Q: A glutamate on a loop between two helices sits in the middle of the site this antibody Fv faces. The target is a KTSC domain-containing protein from a Lentisphaerota bacterium, possibly just one domain of it.

The target sequence is: MHPVESSLIAKAGYDAETQTLAIQLVNSSDVYNYQGVPQDIYDGFLAAESKGSYYVSTIKAKYPALKSE

The starting heavy and light chains are: VH: QVQLVQSGAEVKKPGASVKVSCKASGYRVQYAWINWVRQAPGQGLEWMGNIGLYNGKTNYNEKFKNRVTMTRDTSTSTVYMELSSLRSEDTAVYYCARVWKDSLGYWGQGTLVTVSS VL: DIVMTQSPDSLAVSLGERATINCKSSQSLYKSDYGKNGLTWYQQKPGQPPKLLIYWASTRASGVPDRFSGSGSGTDFTLTISSLQAEDVAVYYCQNSDPSSRTFGGGTKVEIK

Co-folded model of the target and the binder:
């Protein structure tokens, strides 16, 4: 998991082999593991002008998540 | 360490164009968004537009959209702002700035462009 | 574009006293995705680039003293310096933080009375 320059998202990590995108929100210990996320979606997240908006509209809204403690 | 280094001062005549460069470095610089902001002598800050280093997408302030072009070179992590049809009113310090948490967190040193006949 | 209006244009405050700067936007700056307002404050001293002071309306940037605070929501925002110090003499700018229209307010010059 790496720091993200966002006021909504604290850290993100991507595993291309499992297509799992992990997101930790600011001021939360929860980690959401989004399933079936293609590499180009993750690249789009990294390149987005507003990472928070991209996350909500393109990742959170479209991919199922498994919550870690 | 995030850093923005701009090209040197320019003196131009009315009607000419100027192209200012901004070389970016630091954490995940390939994904950075660079904004251009100018400040005429004794005046406030004026946002001109931005460009994404990764995708080359731009947003221009409507005031400048017919005279400004922003481009980038991904191999050198450098963005360029070109302003055409210069007038004396375009005399200003031109800043590049890198987005951090949706704000302009990192600033270049500024480039003075002087337009005089 | 969103118009940002600052008041006053200039402000003279005695050392140790409170300085209050207002910023109004022509449209709401509330971002439902974030639950926060996309407003930024910058400090600029003569001969220097602007420096990030407050982001997302109320969050201080790293190294910014506790005497600086941001408040407000929607269209009305305030920067407060609770006890003005000599080094706080500067021009302060608000800015809409939307990537498509990052317009600045006109600035407020703060001086020692």
């Amino acid at each position: 998991m790496h720091p993200v320059e966002s006021s909504l998202i604290a850290k993100a990590g991507y595993d291309a082999e499992t297509q799992t995108l992990a997101i930790q929100l600011v001021n939360s210990s929860d980690v959401y593991n989004y399933q079936g996320v293609p590499q180009d979606i993750y690249d789009g997240f990294l390149a987005a002008e507003s990472k928070g908006s991209y996350y909500v509209s393109t990742i959170k809204a479209k991919y199922p998540a498994l919550k870690s403690e | 360490q995030v850093q923005l280094v701009q090209s040197g001062a320019e003196v131009k005549k009315p009607g000419a164009s100027v192209k200012v460069s901004c070389k970016a470095s630091g954490y995940r610089v390939q994904y950075a968004w660079i904004n251009w902001v100018r400040q005429a002598p004794g005046q406030g800050l004026e946002w001109m537009g931005n460009i994404g280093l990764y995708n080359g997408k731009t947003n221009y302030n409507e005031k400048f959209k017919n005279r400004v072009t922003m481009t980038r070179d991904t191999s050198t992590s450098t963005v360029y702002m070109e302003l055409s049809s210069l007038r004396s009113e375009d005399t200003a310090v031109y800043y590049c700035a890198r987005v951090w948490k949706d704000s302009l967190g990192y600033w270049g040193q500024g480039t003075l462009v002087t337009v005089s006949s | 574009d969103i118009v940002m209006t600052q008041s006053p244009d200039s402000l003279a405050v005695s050392l140790g006293e409170r300085a209050t700067i207002n910023c109004k936007s022509s449209q709401s700056l509330y971002k439902s995705d974030y639950g926060k307002n996309g407003l930024t404050w910058y400090q600029q001293k003569p001969g220097q680039p602007p420096k990030l002071l407050i982001y997302w309306a109320s969050t201080r940037a790293s190294g910014v003293p506790d005497r600086f605070s941001g408040s407000g929501s929607g269209t009305d925002f305030t920067l407060t310096i609770s006890s003005l110090q000599a080094e706080d003499v500067a021009v302060y700018y608000c800015q809409n933080s939307d990537p498509s229209s990052r317009t600045f307010g006109g600035g407020t010059k703060v001086e020692i009375k």

How does the interface begin?

A: That glutamate, target E49, meets heavy W33, heavy N59 and light P99. The antibody also covers the neighbouring helices and the target's N-terminal loop. Numbering runs sequentially along each chain. Every structure and binding effect here is computed, and none is measured.

Q: I need a binder at least as good as the starting one. Is heavy Y27W predicted to clear that bar?

A: Yes, it roughly matches it. In CDR-H1, the tyrosine hydrogen-bonds to the backbone of target P3. Tryptophan gives that up and lies against target P3, V4 and E5, so broader packing may offset the lost bond. The starting sequence remains the working design.

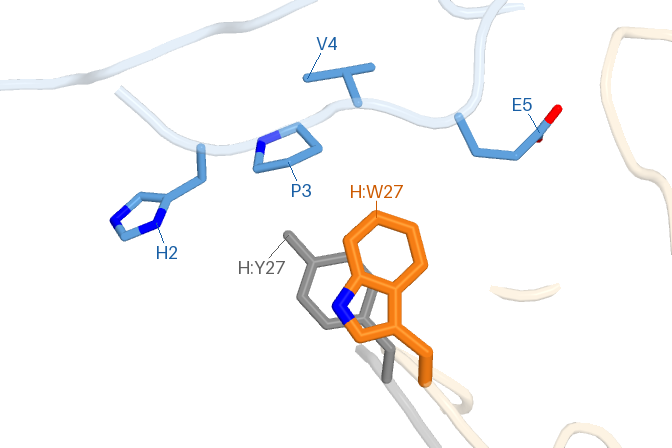
Heavy Y27W near target P3, V4 and E5, with the old side chain gray, the new one orange and target residues blue. Dashes in these pictures mark polar contacts in a single prediction; the discussion ignores those that don't recur across predictions.

Q: Might the light D33R variant be expected to bind more poorly?

A: Yes, poorer binding is expected. This CDR-L1 aspartate rests against target V56, whereas the arginine's placement is uncertain. A longer, oppositely charged side chain may fit badly beside this helix, though the contacts cannot establish why. The aspartate stays.

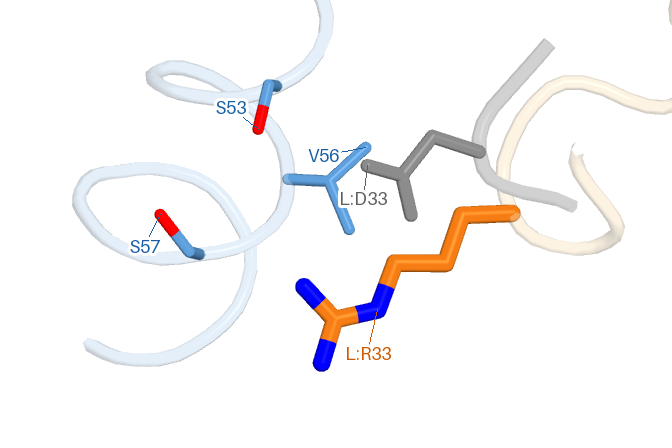
Light D33R with target S53, V56 and S57.

Q: Does light W56F help, hurt or make no difference?

A: It is predicted to hurt. The CDR-L2 tryptophan both packs against target S7 and hydrogen-bonds to it. Phenylalanine keeps the packing but has no ring NH to donate. That probably explains the decline, which comes despite new contacts from heavy Y27 and K101. The tryptophan is kept.

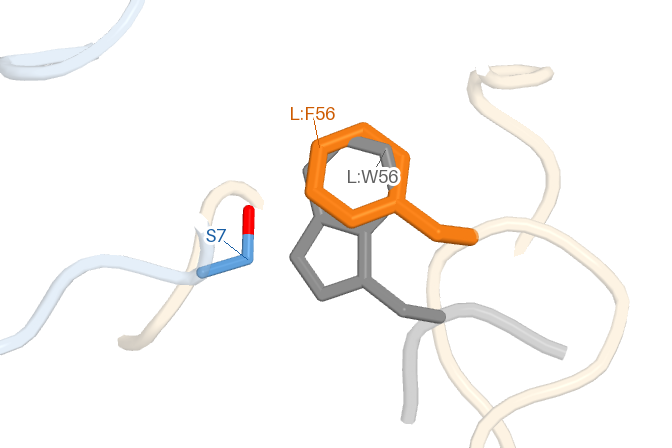
Light W56F beside target S7.

Q: Does heavy D102E reduce affinity?

A: No, predicted affinity increases. The CDR-H3 aspartate only grazes target E49 and S50. Glutamate hydrogen-bonds to target S6 and S7, including the S7 backbone, and heavy Y27 gains packing against target E5. One extra methylene seems to bring the same charge within reach of the serine loop. This becomes the working design.

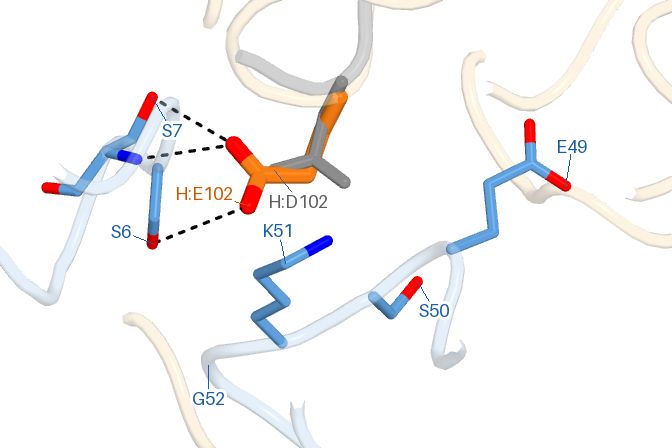
Heavy D102E between target S6 and S7 and the stretch from E49 to G52.

Q: Is heavy N50Y at least as good as that design?

A: No, it is predicted to fall far short. The CDR-H2 asparagine hydrogen-bonds to target E49, while tyrosine finds no lasting contact with the target. Heavy E102 also loses its bond to target S6, hinting that the bulky ring disturbs its surroundings. The mutation is dropped.

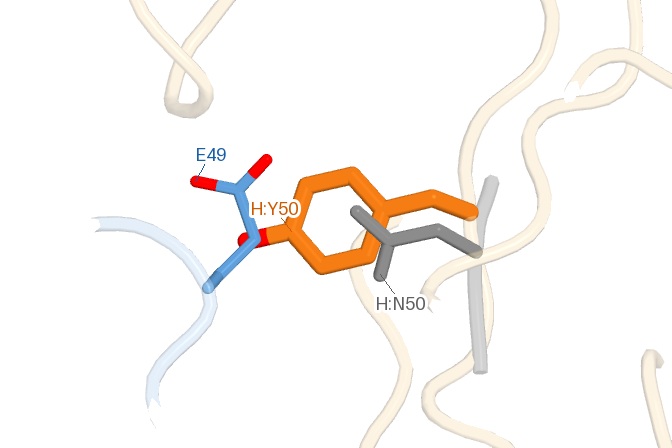
Heavy N50Y near target E49.

Q: Would you expect weaker binding from heavy Y54W?

A: Yes, it should bind more weakly. The CDR-H2 tyrosine lies against target A47, and tryptophan extends that packing to target D43. However, the bond from heavy E102 to target S6 disappears here too. The larger ring may shift how the antibody sits, so the tyrosine stays.

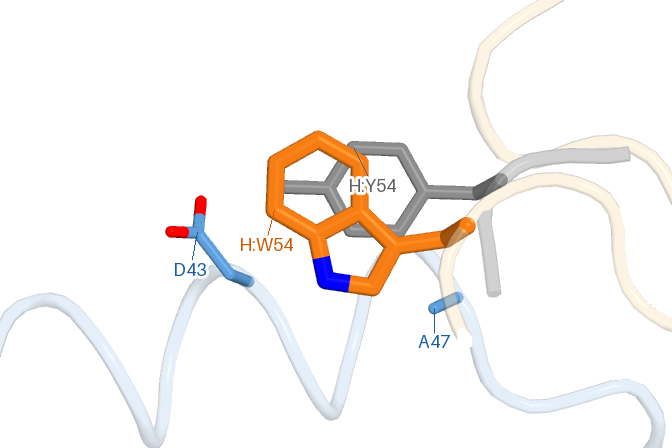
Heavy Y54W with target D43 and A47.

Q: How would you rate heavy Y31E?

A: It helps, according to the prediction. In the working design, this CDR-H1 tyrosine packs against target L46. Glutamate retains that contact and adds a salt bridge to target K51, a plausible source of the gain. Heavy Y54 also gains a hydrogen bond to target D43 and packing on L46, and heavy N55 meets target A47, although light D33 loses a bond to target S53. The mutation joins heavy D102E in the working design.

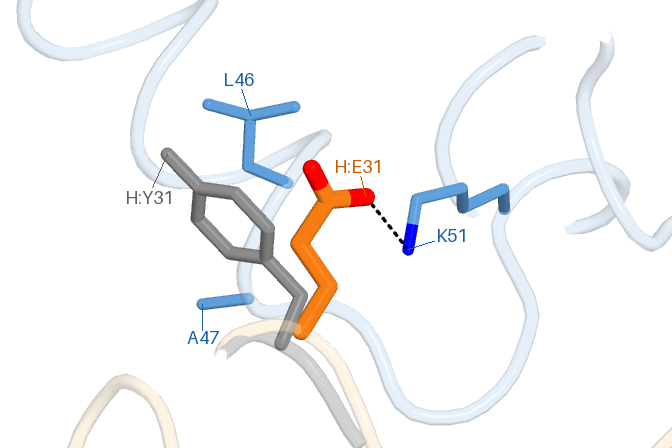
Heavy Y31E with target L46, A47 and K51.

Q: Does heavy N55R cost any affinity?

A: No, computed affinity holds about steady. Asparagine and arginine both rest against target A47 from CDR-H2. The added positive charge finds no salt bridge, even with target D43 on the same helix. The working design is unchanged.

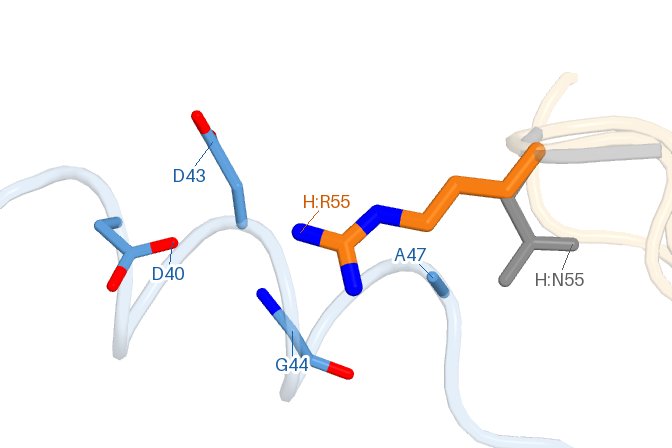
Heavy N55R with target D40, D43, G44 and A47.

Q: Does light Y34H measure up to the working design?

A: Yes, and it is predicted to surpass it. The CDR-L1 tyrosine packs against target S7, L8 and G52, and hydrogen-bonds to target S50 and the S53 backbone. Histidine simply lies against target G52 and S53. Light D33 now packs on target S53 and regains its bond there, and heavy E102 packs against target S50, while heavy N50 loses its bond to target E49. The smaller ring may let its neighbours settle closer. It is carried forward.

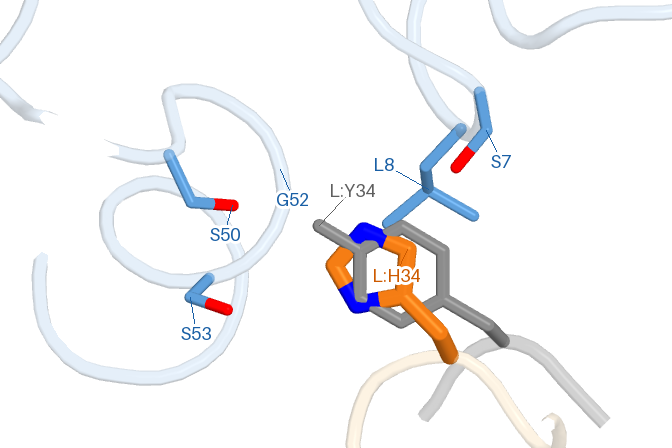
Light Y34H with target S7, L8, S50, G52 and S53.

Q: Might the reversion heavy E31Y bind more poorly?

A: Yes, that is the expectation. Tyrosine packs against target L46 and A47 but cannot replace the salt bridge to target K51. Heavy Y54 loses its bond to target D43, and heavy Y27 and W33 lose some packing. This supports a preference for glutamate with light H34 present as well, and E31 stays.

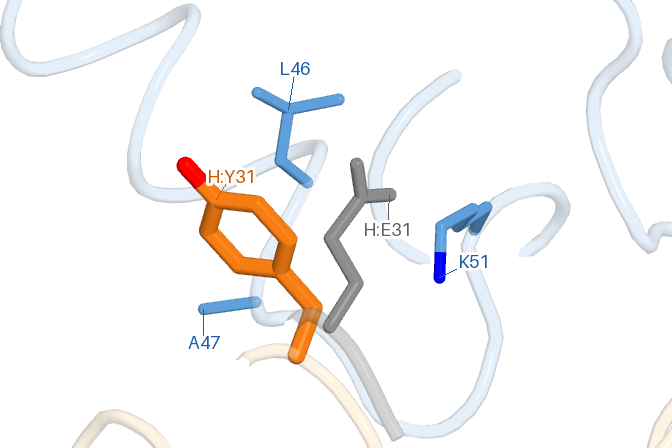
Heavy E31Y with target L46, A47 and K51.

Q: Is heavy E31P helpful, harmful or neutral?

A: It is predicted to be very harmful. Glutamate packs on target L46 and pairs with K51, whereas proline scarcely reaches either. Heavy Y27 also loses its hold on target P3 and E5. Proline restricts the backbone and may reshape CDR-H1, which could explain damage beyond the missing charge. It is not adopted.

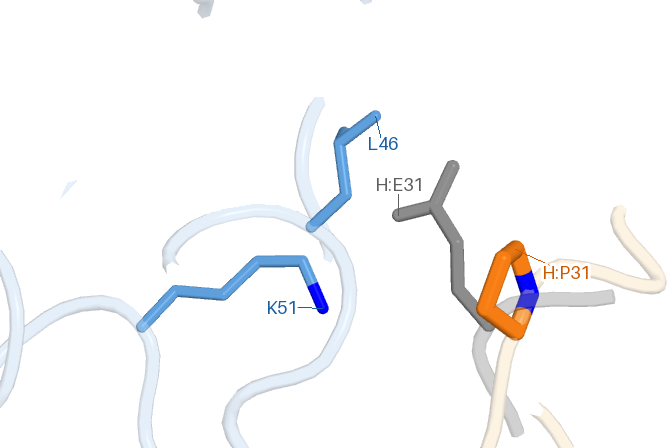
Heavy E31P with target L46 and K51.

Q: Does heavy R98G lower affinity?

A: Yes, modelled affinity drops sharply. This arginine at the base of CDR-H3 forms a salt bridge with target E5, and glycine makes no stable contact. Heavy Y27 again lets go of target P3 and E5, and new backbone bonds between heavy K101 and that target loop do not compensate. The arginine probably supports the surrounding loops as well as supplying charge. It is retained.

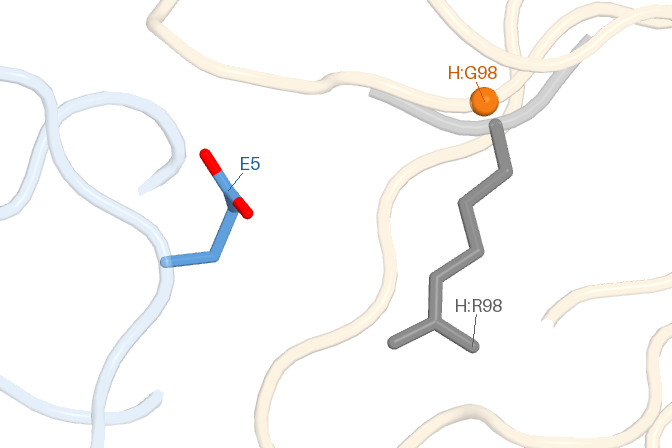
Heavy R98G near target E5.

Q: Can light H34D equal the working design?

A: No, the prediction puts it far behind. Aspartate trades the histidine's packing on target G52 and S53 for packing and a hydrogen bond at target S7. Heavy W100 gains a bond to target E5, but the salt bridge from heavy R98 is lost, along with some heavy Y27 and W33 packing. A compact ring seems to suit the exposed backbone at target G52 better than a short acid does. Histidine stays.

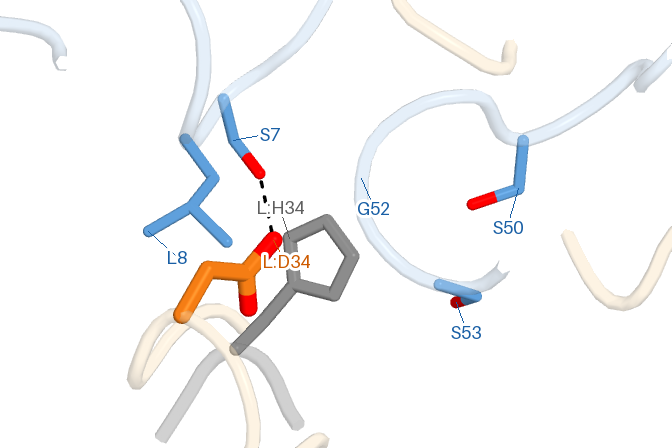
Light H34D with target S7, L8, S50, G52 and S53.

Q: Should light P99H bind less well?

A: No, similar binding is expected. Both residues pack against target E49 from CDR-L3, and histidine adds no hydrogen bond to the carboxylate. The working design keeps its proline.

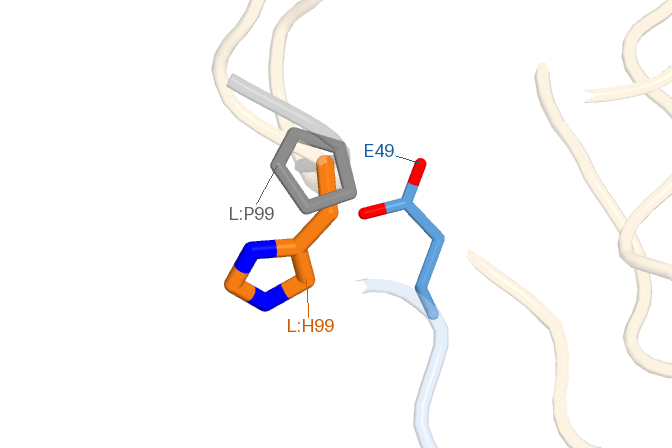
Light P99H beside target E49.

Q: What is the verdict on heavy K101R?

A: It is neutral in the prediction. Lysine and arginine are both long and positive, and both lie against target S6 from CDR-H3. Arginine's guanidinium picks up no new partner, so lysine remains.

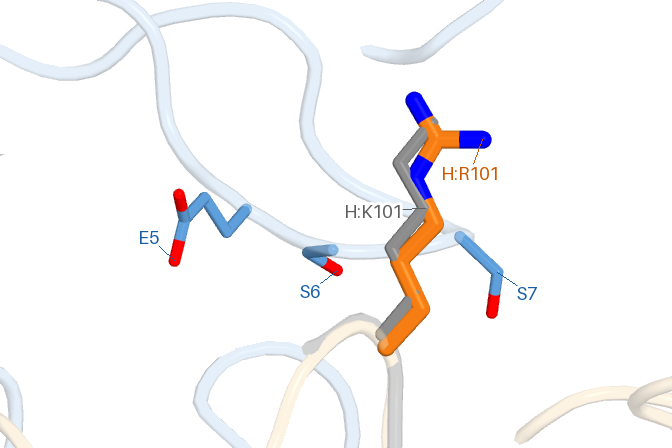
Heavy K101R with target E5, S6 and S7.

Q: Which design comes out best overall?

A: The one combining heavy D102E, heavy Y31E and light Y34H. It is predicted to bind far better than the start, with a confidently modelled interface.

Its sequence is: VH: QVQLVQSGAEVKKPGASVKVSCKASGYRVQEAWINWVRQAPGQGLEWMGNIGLYNGKTNYNEKFKNRVTMTRDTSTSTVYMELSSLRSEDTAVYYCARVWKESLGYWGQGTLVTVSS VL: DIVMTQSPDSLAVSLGERATINCKSSQSLYKSDHGKNGLTWYQQKPGQPPKLLIYWASTRASGVPDRFSGSGSGTDFTLTISSLQAEDVAVYYCQNSDPSSRTFGGGTKVEIK

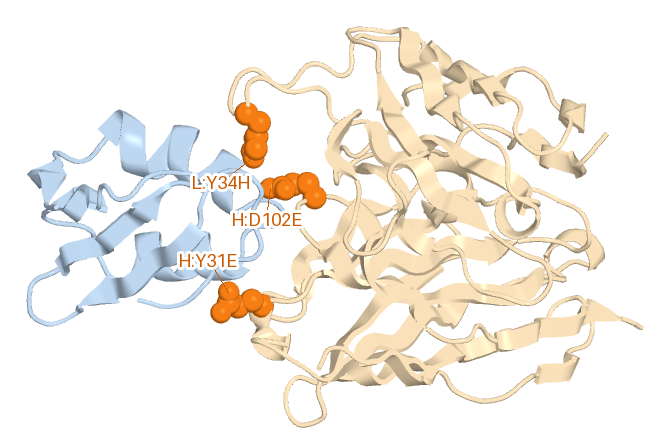
The final complex, with the target pale blue, the binder pale orange and side chains that differ from the start as orange spheres.

Q: What does this target want from a binder?

A: The predictions favor complementary charges at two places: glutamate at heavy 31 for target K51, and arginine at heavy 98 for target E5. They also favor glutamate over aspartate at heavy 102, although its hydrogen-bond partner in the final design is target S50 rather than S6 and S7.

Rings carry much of the rest. Light W56 donates a hydrogen bond to target S7, and compact light H34 covers target G52 and S53, with light D33 bonding alongside. Heavy Y54 bonds to target D43 and packs along its helix. Heavy W33 against target A47 to E49, and heavy W100 against target E5, contribute too, but neither is varied here.

Heavy 27, 55 and 101 and light 99 each tolerate the one alternative tried. The predictions argue against bulkier residues at heavy 50 and 54, arginine at light 33, phenylalanine at light 56 and tyrosine at heavy 31. Along with tyrosine at heavy 50, the largest predicted losses come from proline at heavy 31, glycine at heavy 98 and aspartate at light 34, all of which cost contacts beyond the mutated position.